Target, an immunoglobulin-like domain-containing protein from Brochothrix thermosphacta: MSTKRPEPPTIKPNPFYENKTGINGKYTGEINHAIAFLNNSAKAKGGTFSNGNFFYYIGSGVTINDKLEIQGYDINSQPVTEKINIEILKATTEEE

Starting binder, a 112-residue nanobody (VHH): EVQLVESGGGLVQAGGSLRLSCVASGITVRKSALAWYRQPPGNERDWVATIYKSYKLTADSVKGRFTVSRDNAKNTLYLQMNSLEPEDTATYYCWDFENEIWGQGTLVTVSS

The predicted pose of the binder on its target:
Amino acid sequence: MSTKRPEPPTIKPNPFYENKTGINGKYTGEINHAIAFLNNSAKAKGGTFSNGNFFYYIGSGVTINDKLEIQGYDINSQPVTEKINIEILKATTEEE
Amino acid sequence: EVQLVESGGGLVQAGGSLRLSCVASGITVRKSALAWYRQPPGNERDWVATIYKSYKLTADSVKGRFTVSRDNAKNTLYLQMNSLEPEDTATYYCWDFENEIWGQGTLVTVSS
Repeated sequence: MSTKRPEPPTIKPNPFYENKTGINGKYTGEINHAIAFLNNSAKAKGGTFSNGNFFYYIGSGVTINDKLEIQGYDINSQPVTEKINIEILKATTEEE
Repeated sequence: EVQLVESGGGLVQAGGSLRLSCVASGITVRKSALAWYRQPPGNERDWVATIYKSYKLTADSVKGRFTVSRDNAKNTLYLQMNSLEPEDTATYYCWDFENEIWGQGTLVTVSS
């Protein structure tokens, strides 16, 4: 019988380039889905989480002047991470 | 009109390989966020893999066995499936995140 409290999940997004429509990064623990917040406005539920990596489709229209955050949720739609700020970088022409 | 058409499914022996194709029209696969999902008989659709630009992500259950890729000249998304198991039996769908469009699906049956 375990007496340990599980470590809280974490979500660690990569910096987001202005010309992108998807957020990706690393995570730990059990995360079922995510919600991004663009200028404090919640976006749709989404995100796929597998083997410590995730992808969340945010769509177009994010600019360097925006505030972008992401938060992880469990299978019962309860937040399990803090809202994590995503650094936005200037658009590039490179394909990544 | 956006269309996604899957093909390449069929009956295959356990341990075998298949490559699925998803031909797109009305979108540019090179620029799109796209995914493969599968629906096993009697179950919900499960995410399998995502591709967006150079970023690729695969579900833990198929890691090391399945690879997502694309051919931009053919505007086609692929799923290479190796070391197939009976548990991989499902209808496979491609998904376009932006337009929220599914293909019609292609059935993969893996026999023992």

The site comprises the target's strand residues G22, N24, T48, S50, N53, F54, F55 and Y57, and its loop residues K20, T21 and N51. The binder's CDR2 supplies much of the starting interface, joined by A33 in CDR1, F97 in CDR3, and W47, D60 and K63 in the framework. Numbering is sequential along each chain, not an antibody scheme. All structures and changes in binding here are computed predictions, not measurements.

## Mutant 1

What's the binding outcome of T50->S with Y52->L?

Prediction: A large reduction. In the starting CDR2, T50 and Y52 both rest against target F55, and Y52 also contacts target K20 and G22 and hydrogen-bonds to T21. The mutant cannot be placed reliably. Serine lacks threonine's methyl, and leucine lacks tyrosine's ring and hydroxyl, so either could loosen this patch.

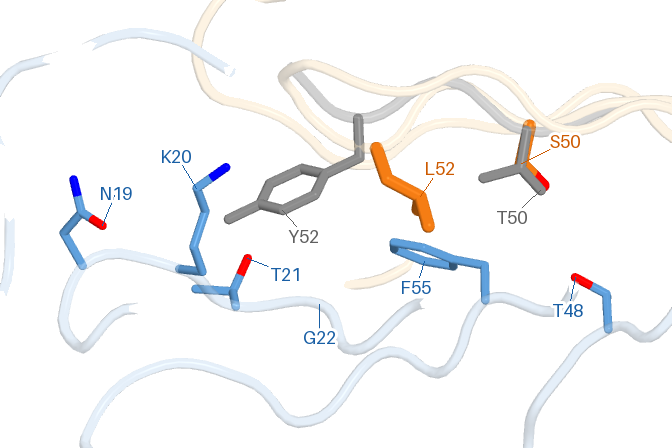
T50->S and Y52->L overlaid on the earlier pose, with old side chains gray, new ones orange, and target residues including T21 and F55 blue. Throughout, dashed lines are the polar contacts of just the one model drawn; the text counts only contacts that most of the models share.

## Mutant 2

Assume Y52->K and T58->K are introduced. Is binding predicted to drop?

Prediction: Yes, sharply, and no dependable pose emerges. Lysine at 52 replaces a flat ring beside target G22 and F55 with a flexible chain whose charge may repel target K20. Binder T58, also in CDR2, bonds to target S50 through its backbone, so that side chain's role is less clear.

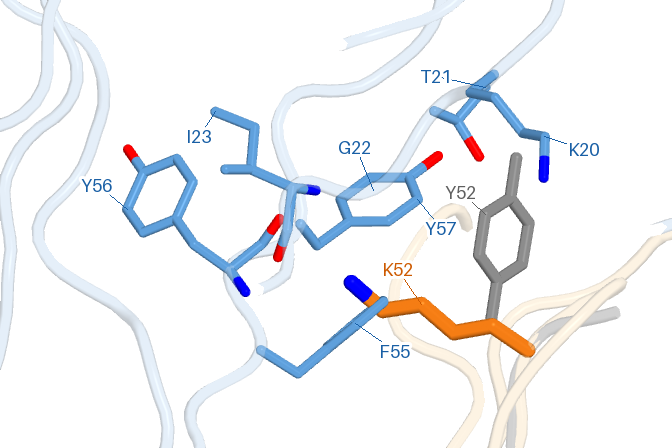
Y52->K overlaid on the earlier pose, near target K20, T21 and F55.

## Mutant 3

Is binding impaired by Y52->H with S54->N?

Prediction: Yes, severely, leaving the binder's position uncertain. Histidine is aromatic but shorter than tyrosine, and may be unable to cover target F55 while bonding to T21. Binder S54, in CDR2, has no steady contact to lose, though changing it could affect the loop's shape.

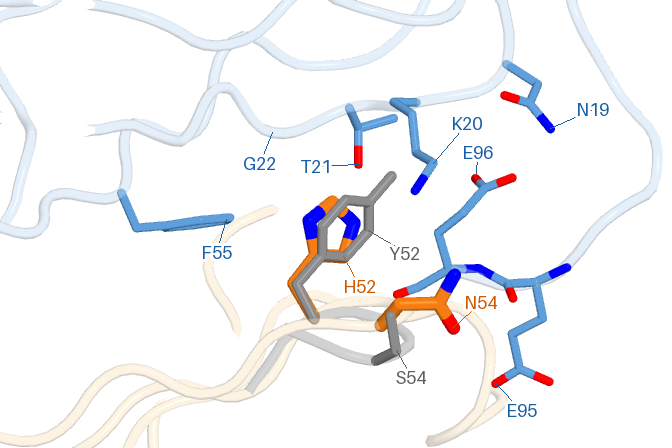
Y52->H and S54->N overlaid on the earlier pose, near target K20, T21, F55 and E95.

## Mutant 4

How do S54->R and F97->K alter the way the binder recognises the target?

Prediction: Recognition worsens greatly, with no convincing complex. Binder F97 lies against the rings of target F55 and Y57, where a charged lysine is probably a poor substitute. Arginine at 54 adds bulk and charge to CDR2 and may share the blame.

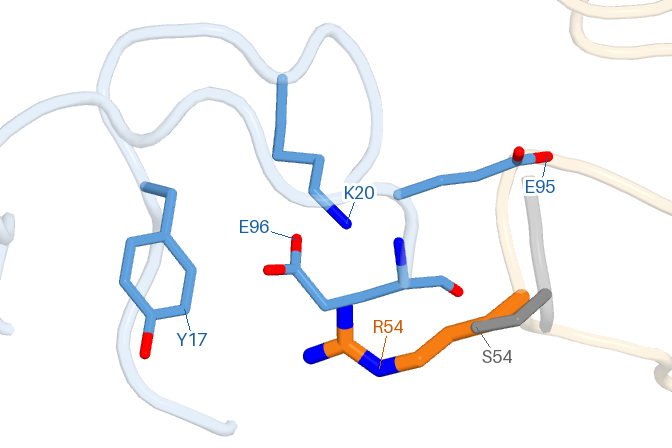
S54->R overlaid on the earlier pose, near target Y17, K20, E95 and E96.

## Mutant 5

Relative to the best design so far, would T58->P with F97->S raise or lower binding?

Prediction: Lower it, by a wide margin, and the new contacts cannot be trusted. Serine offers little to replace the ring that meets target F55 and Y57. Proline restricts the backbone and removes its amide hydrogen, which could disturb the bond from binder position 58 to target S50.

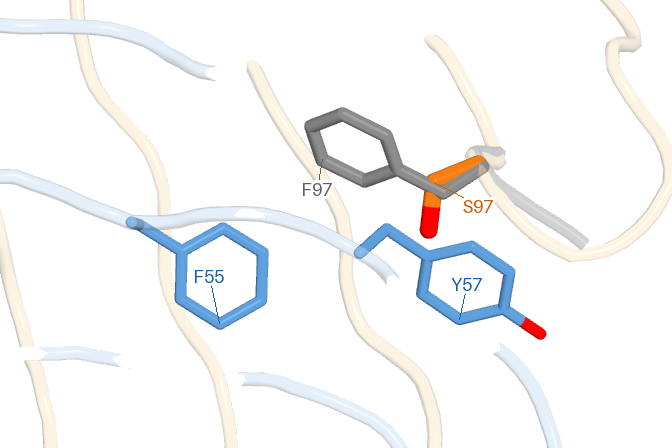
F97->S overlaid on the earlier pose, beside target F55 and Y57.

## Mutant 6

Would a mutant with K53->Y and Y55->F outcompete the best design so far?

Prediction: Yes, plausibly it would. In CDR2, K53 only grazes target K20, E95 and E96, whereas Y53 settles against all of them, perhaps also relieving repulsion between the lysines. Binder position 55 loses its hydroxyl and its hydrogen bond to the backbone of target F54, but the ring now lies against that residue as well as target N24 and F55.

Elsewhere, binder Y52 gains a hydrogen bond to the backbone of target G22, and binder D60 bonds to target N51. Neither mutation can be credited alone, and both are carried forward.

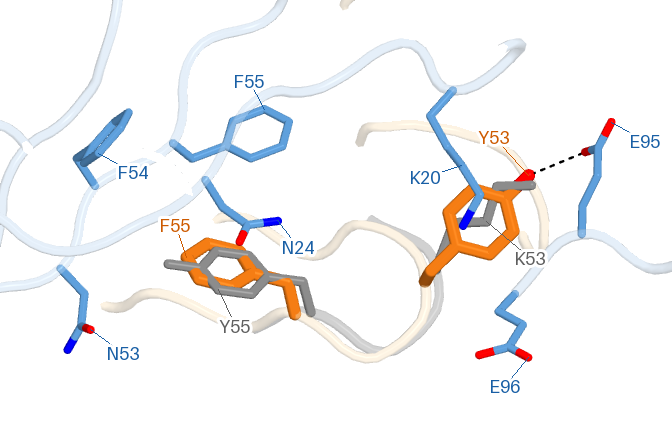
K53->Y and Y55->F with target K20, N24, F54, F55, E95 and E96.

## Mutant 7

What's the binding outcome of F55->K with A59->G?

Prediction: A steep reduction, without a reliable pose. Lysine probably cannot reproduce the broad contact that the binder's ring makes with target N24, F54 and F55. Binder A59 only brushes target S50, but glycine could make CDR2 more flexible.

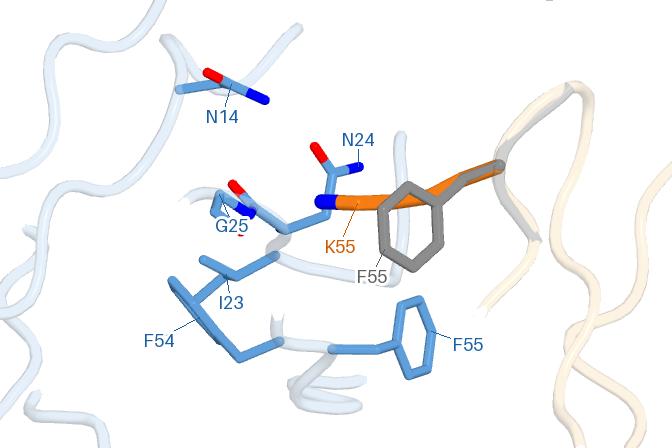
Binder F55->K overlaid on the earlier pose, near target N24, F54 and F55.

## Mutant 8

Assume Y52->G and E98->K are introduced. Is binding predicted to drop?

Prediction: Yes, heavily, and the binder finds no clear placement. Glycine removes the whole side chain that fits against target K20, T21, G22 and F55, a likely cost. The other mutation reverses a charge in CDR3, at a position in only faint contact with target Y57.

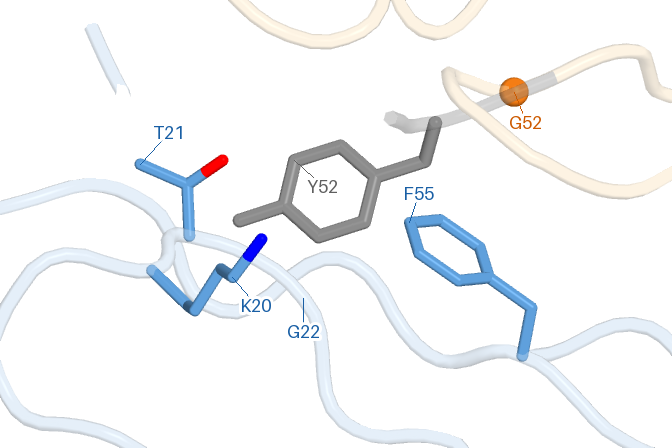
Y52->G with target K20, T21, G22 and F55.

## Mutant 9

Is binding impaired by T58->L with E98->M?

Prediction: Yes, badly. Binder position 58 loses its backbone hydrogen bond to target S50, and position 98 loses its slight contact with target Y57. Binder Y52 also loses packing and a hydrogen bond with target T21. Losses at a backbone and at an unchanged residue suggest that the binder shifts on the site.

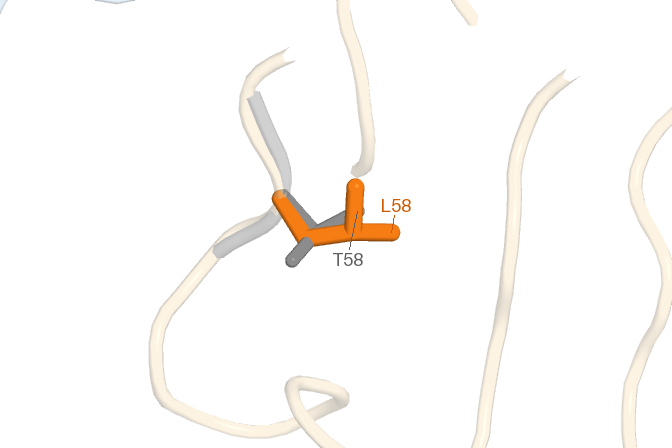
T58->L, with the old binder overlaid on the new pose and no target residue near enough to draw.

## Mutant 10

How do Y53->R and E98->K alter recognition of the target?

Prediction: Recognition becomes much worse, and the pose is unresolved. Binder Y53 lies against target K20, E95 and E96. Arginine might suit the glutamates, but it returns a positive charge to the neighbourhood of K20. The charge reversal at binder position 98, near target Y57, could equally be responsible.

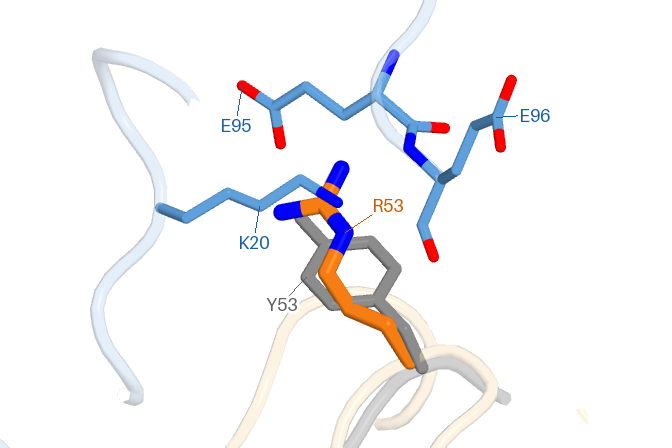
Y53->R overlaid on the earlier pose, near target K20, E95 and E96.

## Mutant 11

Relative to the best design so far, would F97->I with E98->L raise or lower binding?

Prediction: Lower it substantially, with no trustworthy complex. Isoleucine keeps binder position 97 hydrophobic, but its branched shape may fit target F55 and Y57 less well than a flat ring. Leucine also removes the neighbouring charge in CDR3, and the two effects cannot be separated.

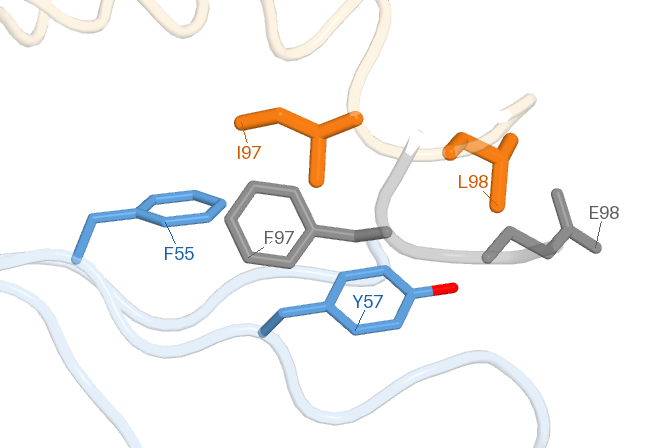
F97->I and E98->L with target F55 and Y57.

## Mutant 12

Would a mutant with Y52->N and E98->P outcompete the best design so far?

Prediction: No, it would plausibly lose by a long way, and its placement is uncertain. Asparagine can form hydrogen bonds, but probably lacks the reach and surface that binder Y52 offers target T21, G22 and F55. Proline may also reshape CDR3 near target Y57.

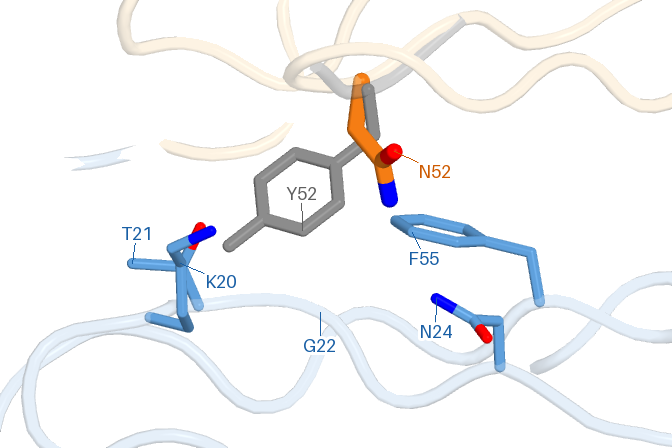
Y52->N overlaid on the earlier pose, near target T21, G22 and F55.

## Mutant 13

What's the binding outcome of T58->I with F97->Y?

Prediction: No meaningful shift. Binder Y97 keeps the ring contacts with target F55 and Y57. Binder I58 keeps the backbone bond to target S50, perhaps because isoleucine branches next to the backbone as threonine does. Binder Y52 no longer rests against target T21, and binder D60 loses its bond to target N51, at little apparent cost. The pair is not carried forward.

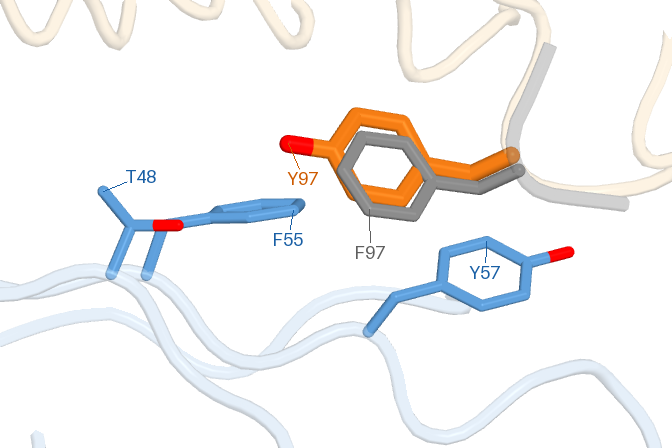
F97->Y with target T48, F55 and Y57.

## Mutant 14

Assume K31->R and E98->K are introduced. Is binding predicted to drop?

Prediction: Yes, greatly. Binder position 31, in CDR1, loses a glancing contact with target E95, while K98 skims target Y57 just as glutamate does. Binder Y52 loses its packing against target T21. These small changes do not explain so large a drop, though the charge reversal may matter.

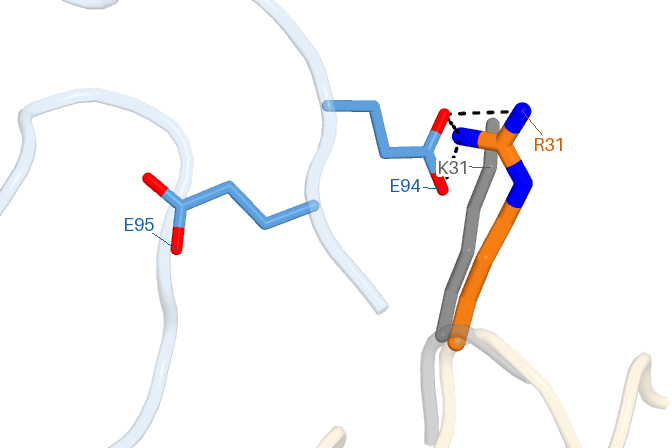
K31->R with target E94 and E95.

## Mutant 15

Is binding impaired by K31->G with L57->V?

Prediction: Yes, strongly. In CDR2, L57 spans target T48, S50, N53 and F54, but the shorter valine reaches only N53. Glycine at 31 gives up the light contact with target E95, and binder Y52 loses packing and a hydrogen bond with target T21. Reduced reach at 57 is a plausible cause, though it is not tested alone.

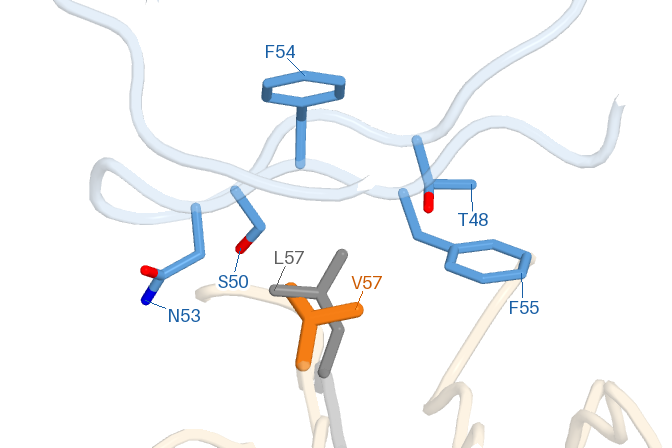
L57->V with target T48, S50, N53 and F54.

## Mutant 16

How do A59->S and F97->T alter recognition of the target?

Prediction: Recognition worsens sharply. Binder S59 brushes target S50 much as alanine does. Binder T97 still meets target Y57 but no longer reaches target F55, and closer contact between binder E98 and target Y57 does not appear to compensate. The missing ring seems the likelier cause.

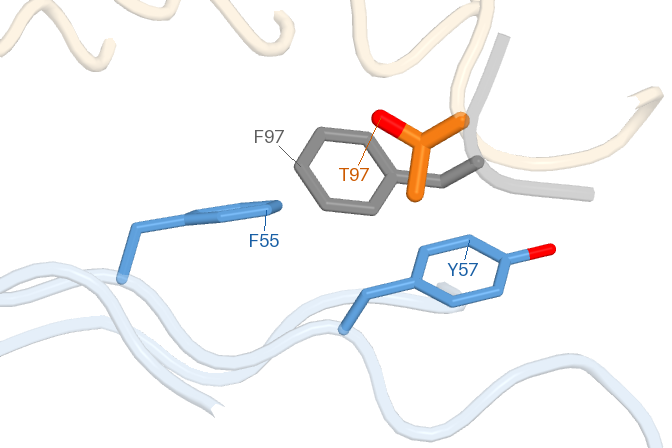
F97->T with target F55 and Y57.

## Mutant 17

Relative to the best design so far, would Y53->D with F97->Y raise or lower binding?

Prediction: Raise it, most likely. Binder D53 trades tyrosine's packing against target K20, E95 and E96 for a salt bridge with K20, while Y97 preserves the contacts with target F55 and Y57. Binder D60 now rests against target S50 but loses a hydrogen bond to N51. Binder A33 loses contact with target F55, and binder Y52 its bond to the backbone of target G22.

Since F97->Y also appears in the evenly matched mutant 13, the salt bridge is the likelier source of the predicted gain, although neither mutation is isolated. Both are kept.

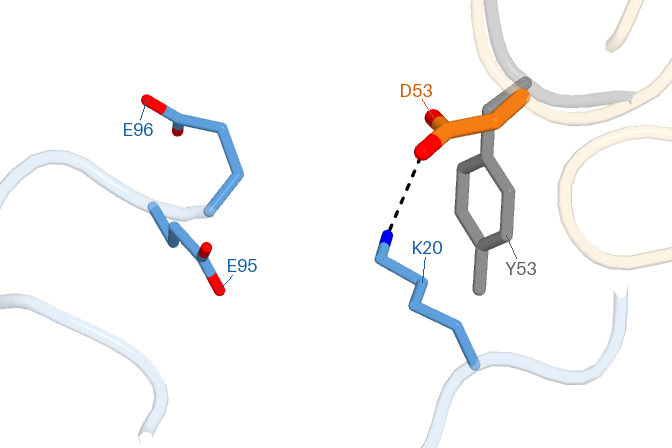
Y53->D with target K20, E95 and E96.

## The resulting design

Mutant 17 is the best design overall, differing from the start by K53->D, Y55->F and F97->Y. Its interface is modelled with confidence, and it is predicted to bind far better than the starting nanobody.

Final sequence: EVQLVESGGGLVQAGGSLRLSCVASGITVRKSALAWYRQPPGNERDWVATIYDSFKLTADSVKGRFTVSRDNAKNTLYLQMNSLEPEDTATYYCWDYENEIWGQGTLVTVSS

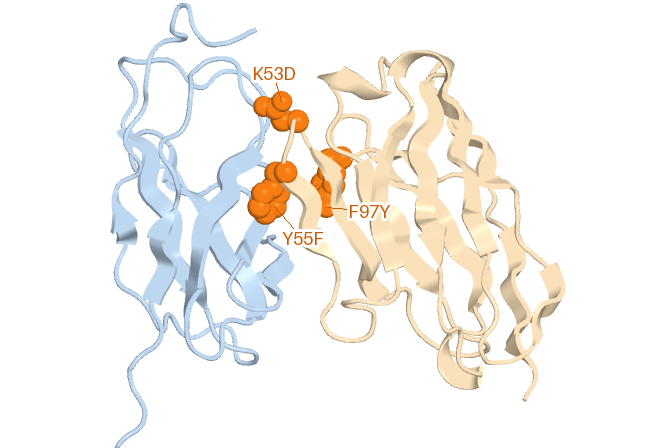
The final complex, with the target pale blue, the binder pale orange, and the changed binder side chains D53, F55 and Y97 as orange spheres.

The predictions favor aromatic side chains around target F55: tyrosine at binder position 52, which also hydrogen-bonds to target T21, phenylalanine at 55, and phenylalanine or tyrosine at 97, which also covers target Y57. At binder position 53 they favor aspartate opposite target K20, with tyrosine a workable alternative, and at 57 a leucine long enough to span target T48 to F54.

Target S50 is held by the backbone of binder position 58, where threonine or isoleucine fits, and by framework W47 and D60. Binder A33, T50 and K63 complete the interface against target Y57, F55 and N51 respectively.

The predictions disfavor replacing binder Y52, removing the ring at 55 or 97, shortening L57, or placing a positive charge at 53. Every mutant that changes binder E98 also fares far worse, despite that residue's slight contact, so glutamate is the safer choice there. Because all the mutations come in pairs, these preferences are inferences, best supported at positions 52 and 97, where repeated outcomes agree with the modelled contacts.